The starting design is an 81-residue minibinder against an HK97 gp10 family phage protein from Pseudonocardia dioxanivorans. Its two helices lie against helices of the target, while its second strand pairs with a target strand. Every structure and outcome here is a computed prediction, with no binding measurements behind it.

Target: MRYRVTGQAELGRLAGRLREAADGGLQRDVNAELRAAAKPVRRAVQAAVLGASFPDAEPAAGGGGESRGLRAGLARATEIHDLSNGVRFAVDGNKVGIERGHRLAQLTDTETAPRWRHPVRGRRDRKWRTQIGRPWFFVTIRGGRPKFEAGVERGMAKTARRIEG

Starting binder: KYLILLKVAFAIIIAIFYYKREFFEDEDEDDEEKEERKKEVEEIIKAAKKLMDNAENKPFKLSITPSHPNPDEYEIEFRYQ

A model of the two together, with the target as the first chain:
Amino acid sequence: MRYRVTGQAELGRLAGRLREAADGGLQRDVNAELRAAAKPVRRAVQAAVLGASFPDAEPAAGGGGESRGLRAGLARATEIHDLSNGVRFAVDGNKVGIERGHRLAQLTDTETAPRWRHPVRGRRDRKWRTQIGRPWFFVTIRGGRPKFEAGVERGMAKTARRIEG
Amino acid sequence: KYLILLKVAFAIIIAIFYYKREFFEDEDEDDEEKEERKKEVEEIIKAAKKLMDNAENKPFKLSITPSHPNPDEYEIEFRYQ
Repeated sequence: MRYRVTGQAELGRLAGRLREAADGGLQRDVNAELRAAAKPVRRAVQAAVLGASFPDAEPAAGGGGESRGLRAGLARATEIHDLSNGVRFAVDGNKVGIERGHRLAQLTDTETAPRWRHPVRGRRDRKWRTQIGRPWFFVTIRGGRPKFEAGVERGMAKTARRIEG
Repeated sequence: KYLILLKVAFAIIIAIFYYKREFFEDEDEDDEEKEERKKEVEEIIKAAKKLMDNAENKPFKLSITPSHPNPDEYEIEFRYQ
């Protein structure tokens, strides 16, 4: 710890740095690191849904786990929203490209019933499938908690360095 | 733990040291400088206390908004206080 305050002007500069940190600087440094940490977590969520295998609830002729349009839509619709005191992950139902996309985000993010139906590749004039979910959204984001905790630590360390001068 | 708490504690110690140094060196050469130093020490202590309050470790709040027709979103938040 290296504070060299040998005169009146140096004491004033220390006071200024402390005021800046106390008047929002800490929050800004922490928010920046949380937003940075959110990006790899979003990529992990997208990888999880793209790699998901949503099995058919019922055997279909020639069928087997096809959900490429749905998975691509869910991945595309997964967004990060900045908050004044954190981050939010959300599925934008309008970007899924399938009717009631927000509902499908919820229904797919589980291993149990309920079953759901959706048009193959988002085409309503085509065969519909009844499928069963796989956890991809909530579990993956919760698993990112250590990254956010590390982000808070990095943000606080950055503020500490600014105070030190 | 958090490095910022350690830095803030050192800043307070330095401010107290400079305040005590004023009493030790009972010299009246610079009344204006003594008053300005006293004000700067007071500002450091005030800012340090505020920063410690802001840096207090609060658990991230995990919230899940139900996804159903109204409201239509499936989301999860990480927040601090």

Binder Y74, I76, F78 and Y80 make backbone hydrogen bonds to target V91, F89, V87 and N85, respectively. On the binder's second helix, I44, A47 and L51 follow the target surface from L11 to L26. On its first, I4 and K7 reach the target's C-terminal helix. This design is the initial reference, and each mutant is built from, and compared with, the reference of the moment.

The first mutant combines Y2R, L51I and Y74S, and the modelled interface deteriorates. The mutant cannot be placed reliably, so only the old contacts offer clues. Binder Y74 lies against target A105, Q106 and F137 and hydrogen-bonds to D109, a span serine is unlikely to cover. That is a plausible cause, though the other substitutions may contribute.

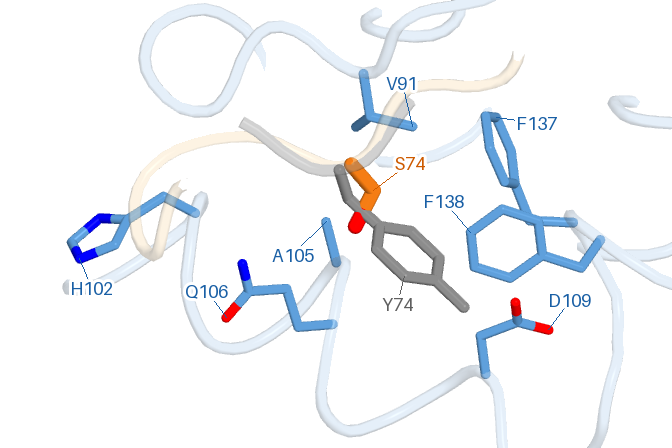
Y74S near target A105, Q106, D109 and F137, with the old side chain gray, the new one orange and target residues blue. These views use one predicted model apiece and draw its polar contacts as dashes; the text goes by what most predictions agree on, which may be fewer bonds.

With I64E and F78I, the modelled interface is about the same. Binder position 64 trades contact with target F138 for salt bridges to R142 and R145. Binder I78 keeps the strand pairing, gaining side-chain contact with target V87 but losing R145. Gains and losses may cancel, and the reference stays.

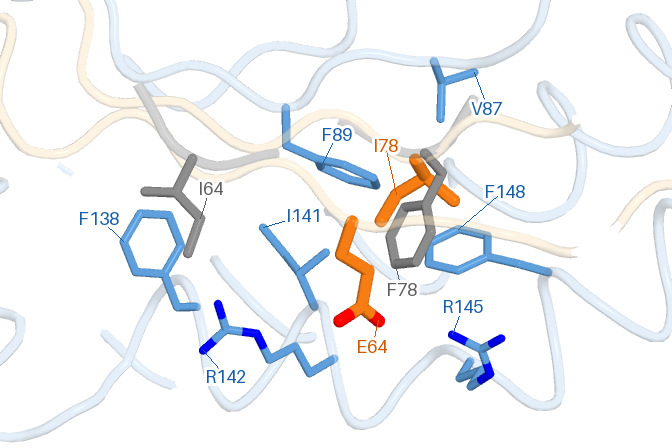
F78I and I64E among target V87, F138, R142 and R145.

V8L, E75A, I76A and F78W together improve the modelled interface and become the reference. Binder W78 lies against target R142, R145 and F148 and hydrogen-bonds to the backbone of I141, something the indole NH allows and a phenyl ring does not. This may outweigh binder A75 giving up a salt bridge to target R88, and binder A76 retaining only target F138 as a side-chain partner. Binder L8 merely grazes the target. No substitution is isolated here.

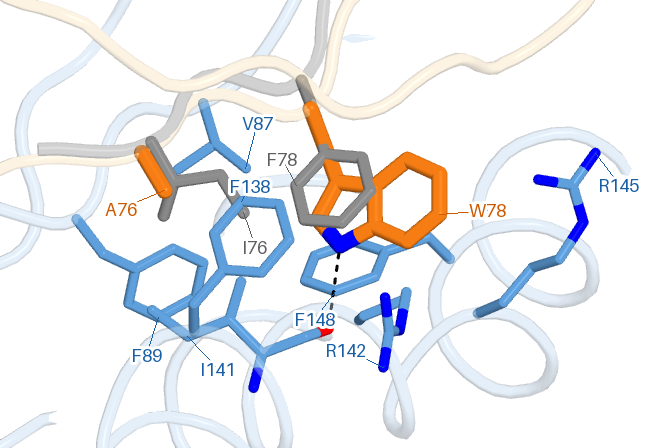
F78W and I76A beside target F138, I141, R142, R145 and F148.

E77D with R79K makes no appreciable difference to the modelled interface, and neither is kept. Both preserve charge: binder D77 still forms the salt bridge to target R88, and binder K79 still touches target L83 and N85, though the hydrogen bond to N85 goes.

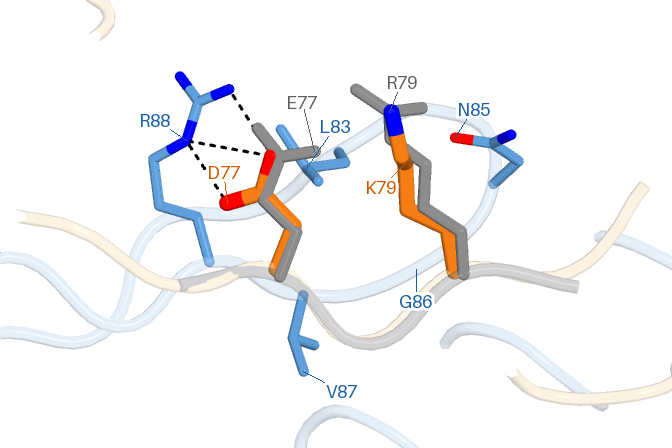
R79K and E77D alongside target L83, N85 and R88.

Y19F, I64L and E77D leave the modelled interface level, so the reference stands. Binder L64 meets the same target F138, I141 and R142 as isoleucine, binder D77 keeps its salt bridge, and neither ring at binder position 19 engages the target consistently.

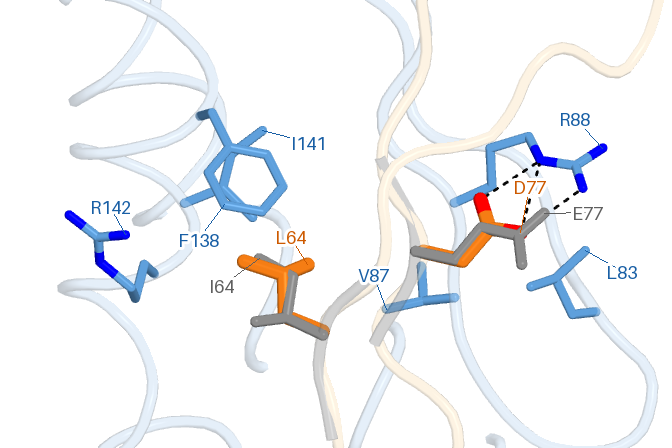
I64L and E77D with target R88, F138, I141 and R142.

When L51F, F60E and R79K are combined, the modelled interface deteriorates and the mutant is dropped. Binder F60 covers a hydrophobic patch of target L26, V30, V152 and M156, which glutamate abandons. Binder F51 leaves target L18 and reaches T159 and I163. Since R79K was tolerated earlier, charge near that patch or extra bulk at binder position 51 seems the likelier cost.

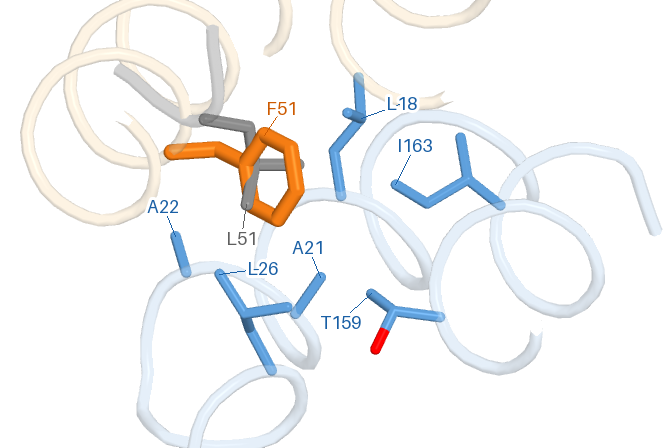
L51F amid target L18, A22, L26, T159 and I163.

The next mutant carries E40Q, N54L and E73T; the modelled interface improves, and all three join the reference. Binder Q40 settles against target L11 and G12, which glutamate only brushes, and binder L54 reaches target L26. Binder T73 touches target A90 and removes a negative charge near target E79. Each plausibly helps, by suiting a nonpolar surface or relieving repulsion.

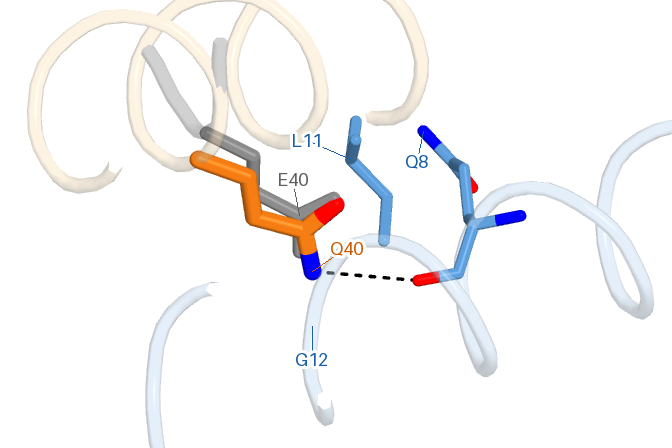
E40Q next to target Q8, L11 and G12.

D30L, L54V, L62Y and D72G make the modelled interface deteriorate sharply and are discarded. Binder L62 nestles among target L34, F148, E149 and V152, with a backbone hydrogen bond to R145. Tyrosine loses all of this, suggesting that its ring does not fit. The other changes look milder: binder V54 still touches target L26, binder G72 keeps its backbone bond to target G93 while losing N94, and binder position 30 stays off the interface.

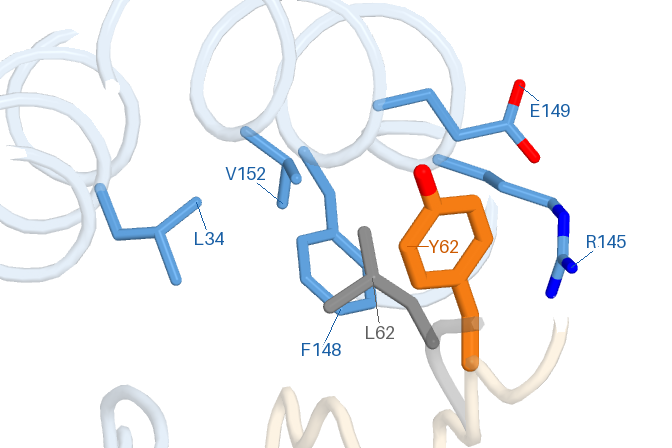
L62Y with target L34, R145, F148, E149 and V152.

With Y19F and A47T, the modelled interface deteriorates, leaving the reference in place. The direct contacts do not explain it, since binder F19 gains target L11 and binder T47 keeps target L18. Y19F appeared in a neutral mutant earlier, so the branched threonine may sit poorly in this helix. Elsewhere, binder K7 loses its salt bridge to target E164.

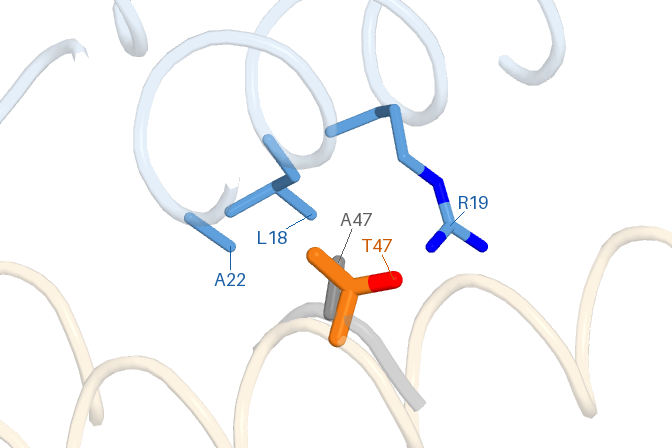
A47T facing target L18, R19 and A22.

Pairing K7I with L62I also makes the modelled interface deteriorate, and neither is retained. Binder I7 exchanges the salt bridge for nonpolar contact with target A160, I163 and E164. Binder I62 keeps target L34 and the backbone bond to R145 but loses F148, E149 and V152, hinting that leucine's shape matters as well as its hydrophobicity.

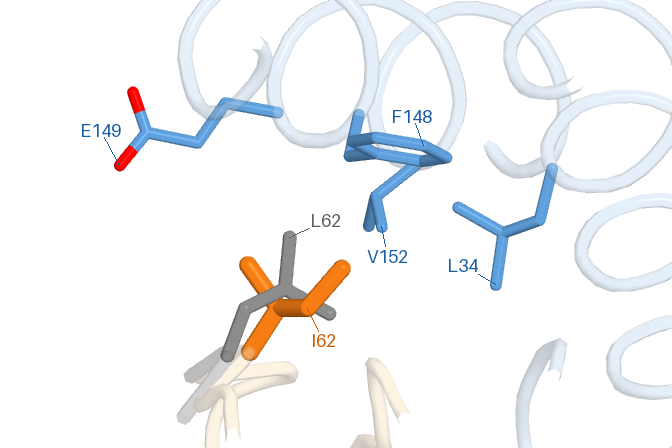
L62I near target L34, F148, E149 and V152.

Y18M, P69D and P71V give a modelled interface that deteriorates, so the reference is unchanged. Binder M18 keeps target L11 and swaps G7 for V5, while binder V71 preserves the backbone bond to target H102. Binder D69 loses proline's contact with target R88 despite its complementary charge. Removing two prolines may loosen the loop.

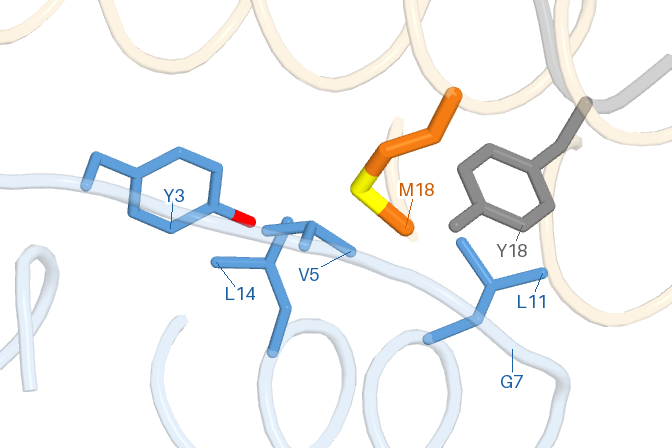
Y18M beside target V5, G7 and L11.

For K7Q with E77D, the modelled interface holds steady, and the mutant is not adopted. Binder Q7 gives up target E164 for M1, Y3 and A160, while binder D77 behaves as before. The salt bridge to target E164 therefore looks dispensable, which casts more suspicion on L62I in the earlier pair.

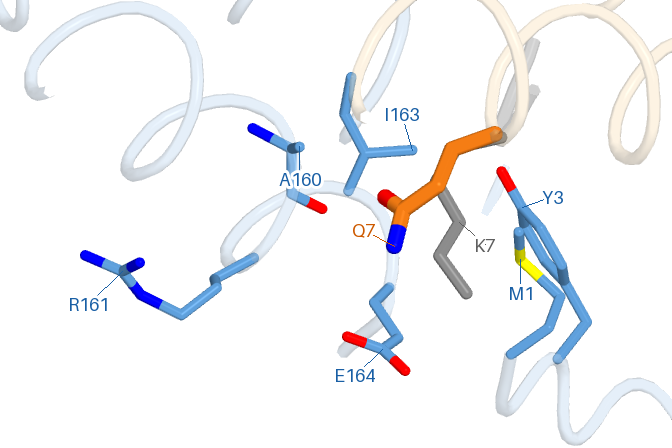
K7Q among target M1, Y3, A160 and E164.

I4K, E33R, P69K and A76V produce little net change in the modelled interface and are not carried forward. Binder V76 adds target F137 and I141, but binder K4 loses target T159 and A160. Binder K69 puts positive charge near target R88, and binder R33 replaces a salt bridge to target R4 with a hydrogen bond to Q8. These effects may offset one another.

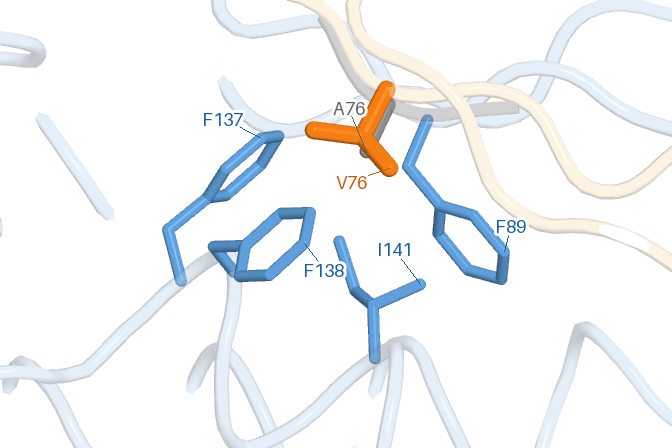
A76V against target F89, F137, F138 and I141.

With K1S, F60N and E77D, the modelled interface is again comparable, and the reference remains. Binder S1 keeps a backbone bond to target E153, and binder D77 its salt bridge. Binder N60 loses phenylalanine's hydrophobic contacts at no evident cost, so their loss alone probably does not explain the F60E mutant.

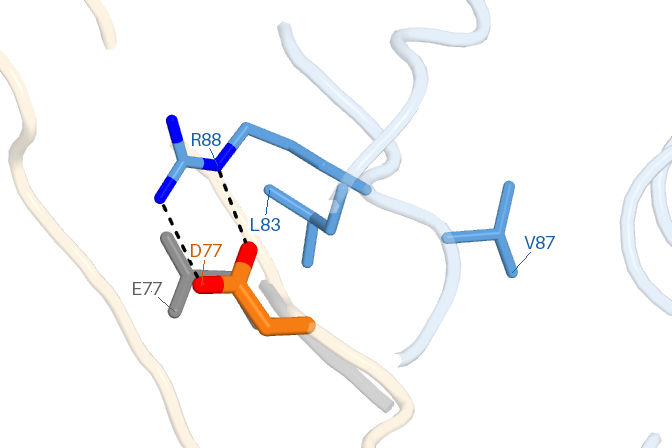
E77D beside target L83, V87 and R88.

E29K, I44V and K58I improve the modelled interface, giving a new reference. Binder K58 has no lasting partner, whereas isoleucine reaches the hydrophobic patch of target L26, V30, V152 and M156. That is the most plausible gain, although it is not tested alone. Binder V44 keeps target L11 and A15 while losing L14 and L18, and binder K29 stays clear of the target.

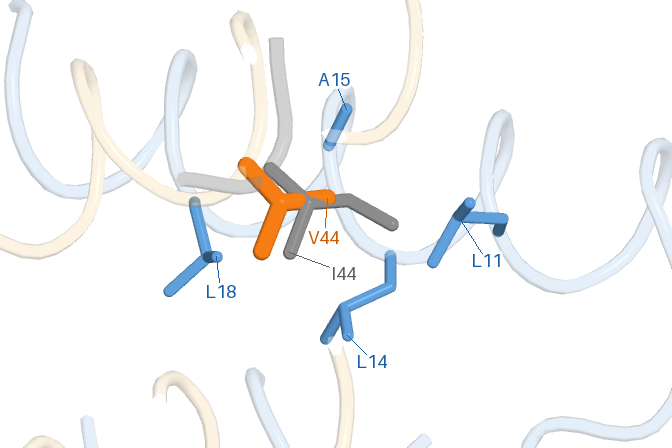
I44V facing target L11, L14, A15 and L18.

Introducing E43Y and A76Y leaves the modelled interface much as it is, and neither is kept. Binder Y43 replaces a salt bridge to target R19 with a hydrogen bond and contact with A15 and R19. Binder Y76 keeps the strand pairing and adds target F137, but binder R79 loses its hydrogen bond to target N85, perhaps balancing the gain.

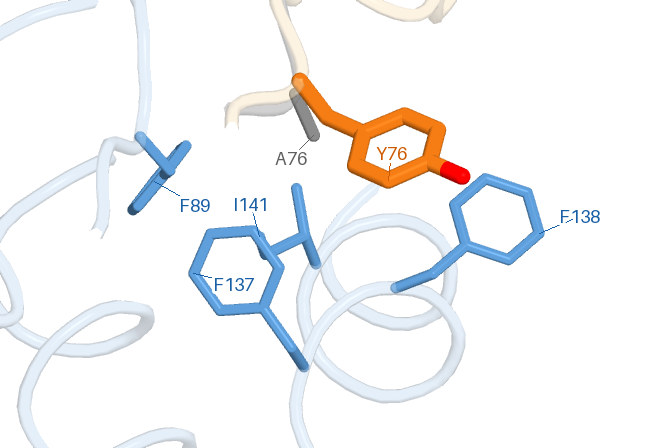
A76Y near target F89, F137, F138 and I141.

With K1S and K50Q, the modelled interface improves, and this mutant becomes the reference. The local contacts do not show why: binder position 1 only skims target E153 either way, and binder Q50 loses a salt bridge to target D23 and most contact with A22. The first helix may seat better, as binder I4 gains target A157 and binder L5 gains target L26 and T159.

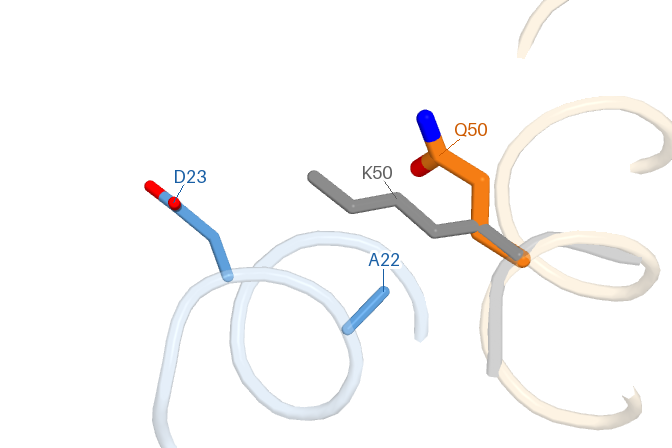
K50Q next to target A22 and D23.

That mutant is the best design overall, with a confidently modelled interface that improves greatly on the start. It carries K1S, V8L, E40Q, I44V, K50Q, N54L, K58I, E73T, E75A, I76A and F78W.

Final binder: SYLILLKLAFAIIIAIFYYKREFFEDEDKDDEEKEERKKQVEEVIKAAKQLMDLAENIPFKLSITPSHPNPDTYAAEWRYQ

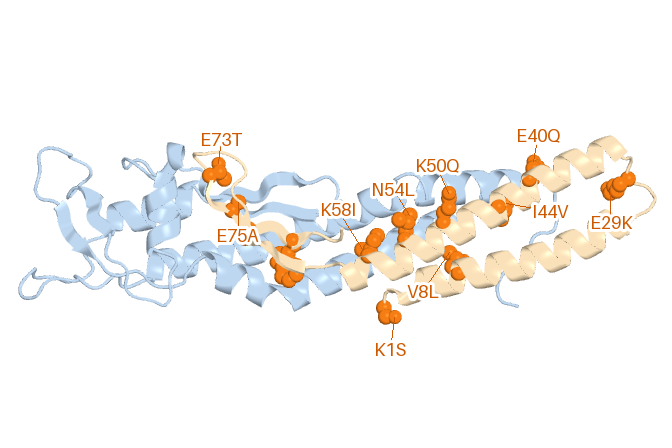
The whole final complex, with the target pale blue, the binder pale orange and side chains that differ from the start as orange spheres.

Against this target, the predictions favor a binder strand paired along target N85 to V91, with aromatics at binder positions 74, 78 and 80: tyrosine reaching target D109, tryptophan bonding to the backbone of target I141, and tyrosine reaching target N31. Binder position 76 tolerates several sizes, and either acid at 77 serves target R88.

They also favor leucine at binder position 62 and aliphatic side chains at 51, 54 and 58, around target A22, L26 and M156. Along target L11 to L18, the preferred binder residues are neutral Q40 and compact V44 and A47. Salt bridges from binder positions 7, 43, 50 and 75 appear expendable. The changes to avoid in the binder, inferred from mutants with several substitutions each, are serine at 74, tyrosine or isoleucine at 62, threonine at 47, glutamate at 60, isoleucine or phenylalanine at 51, and removing both P69 and P71.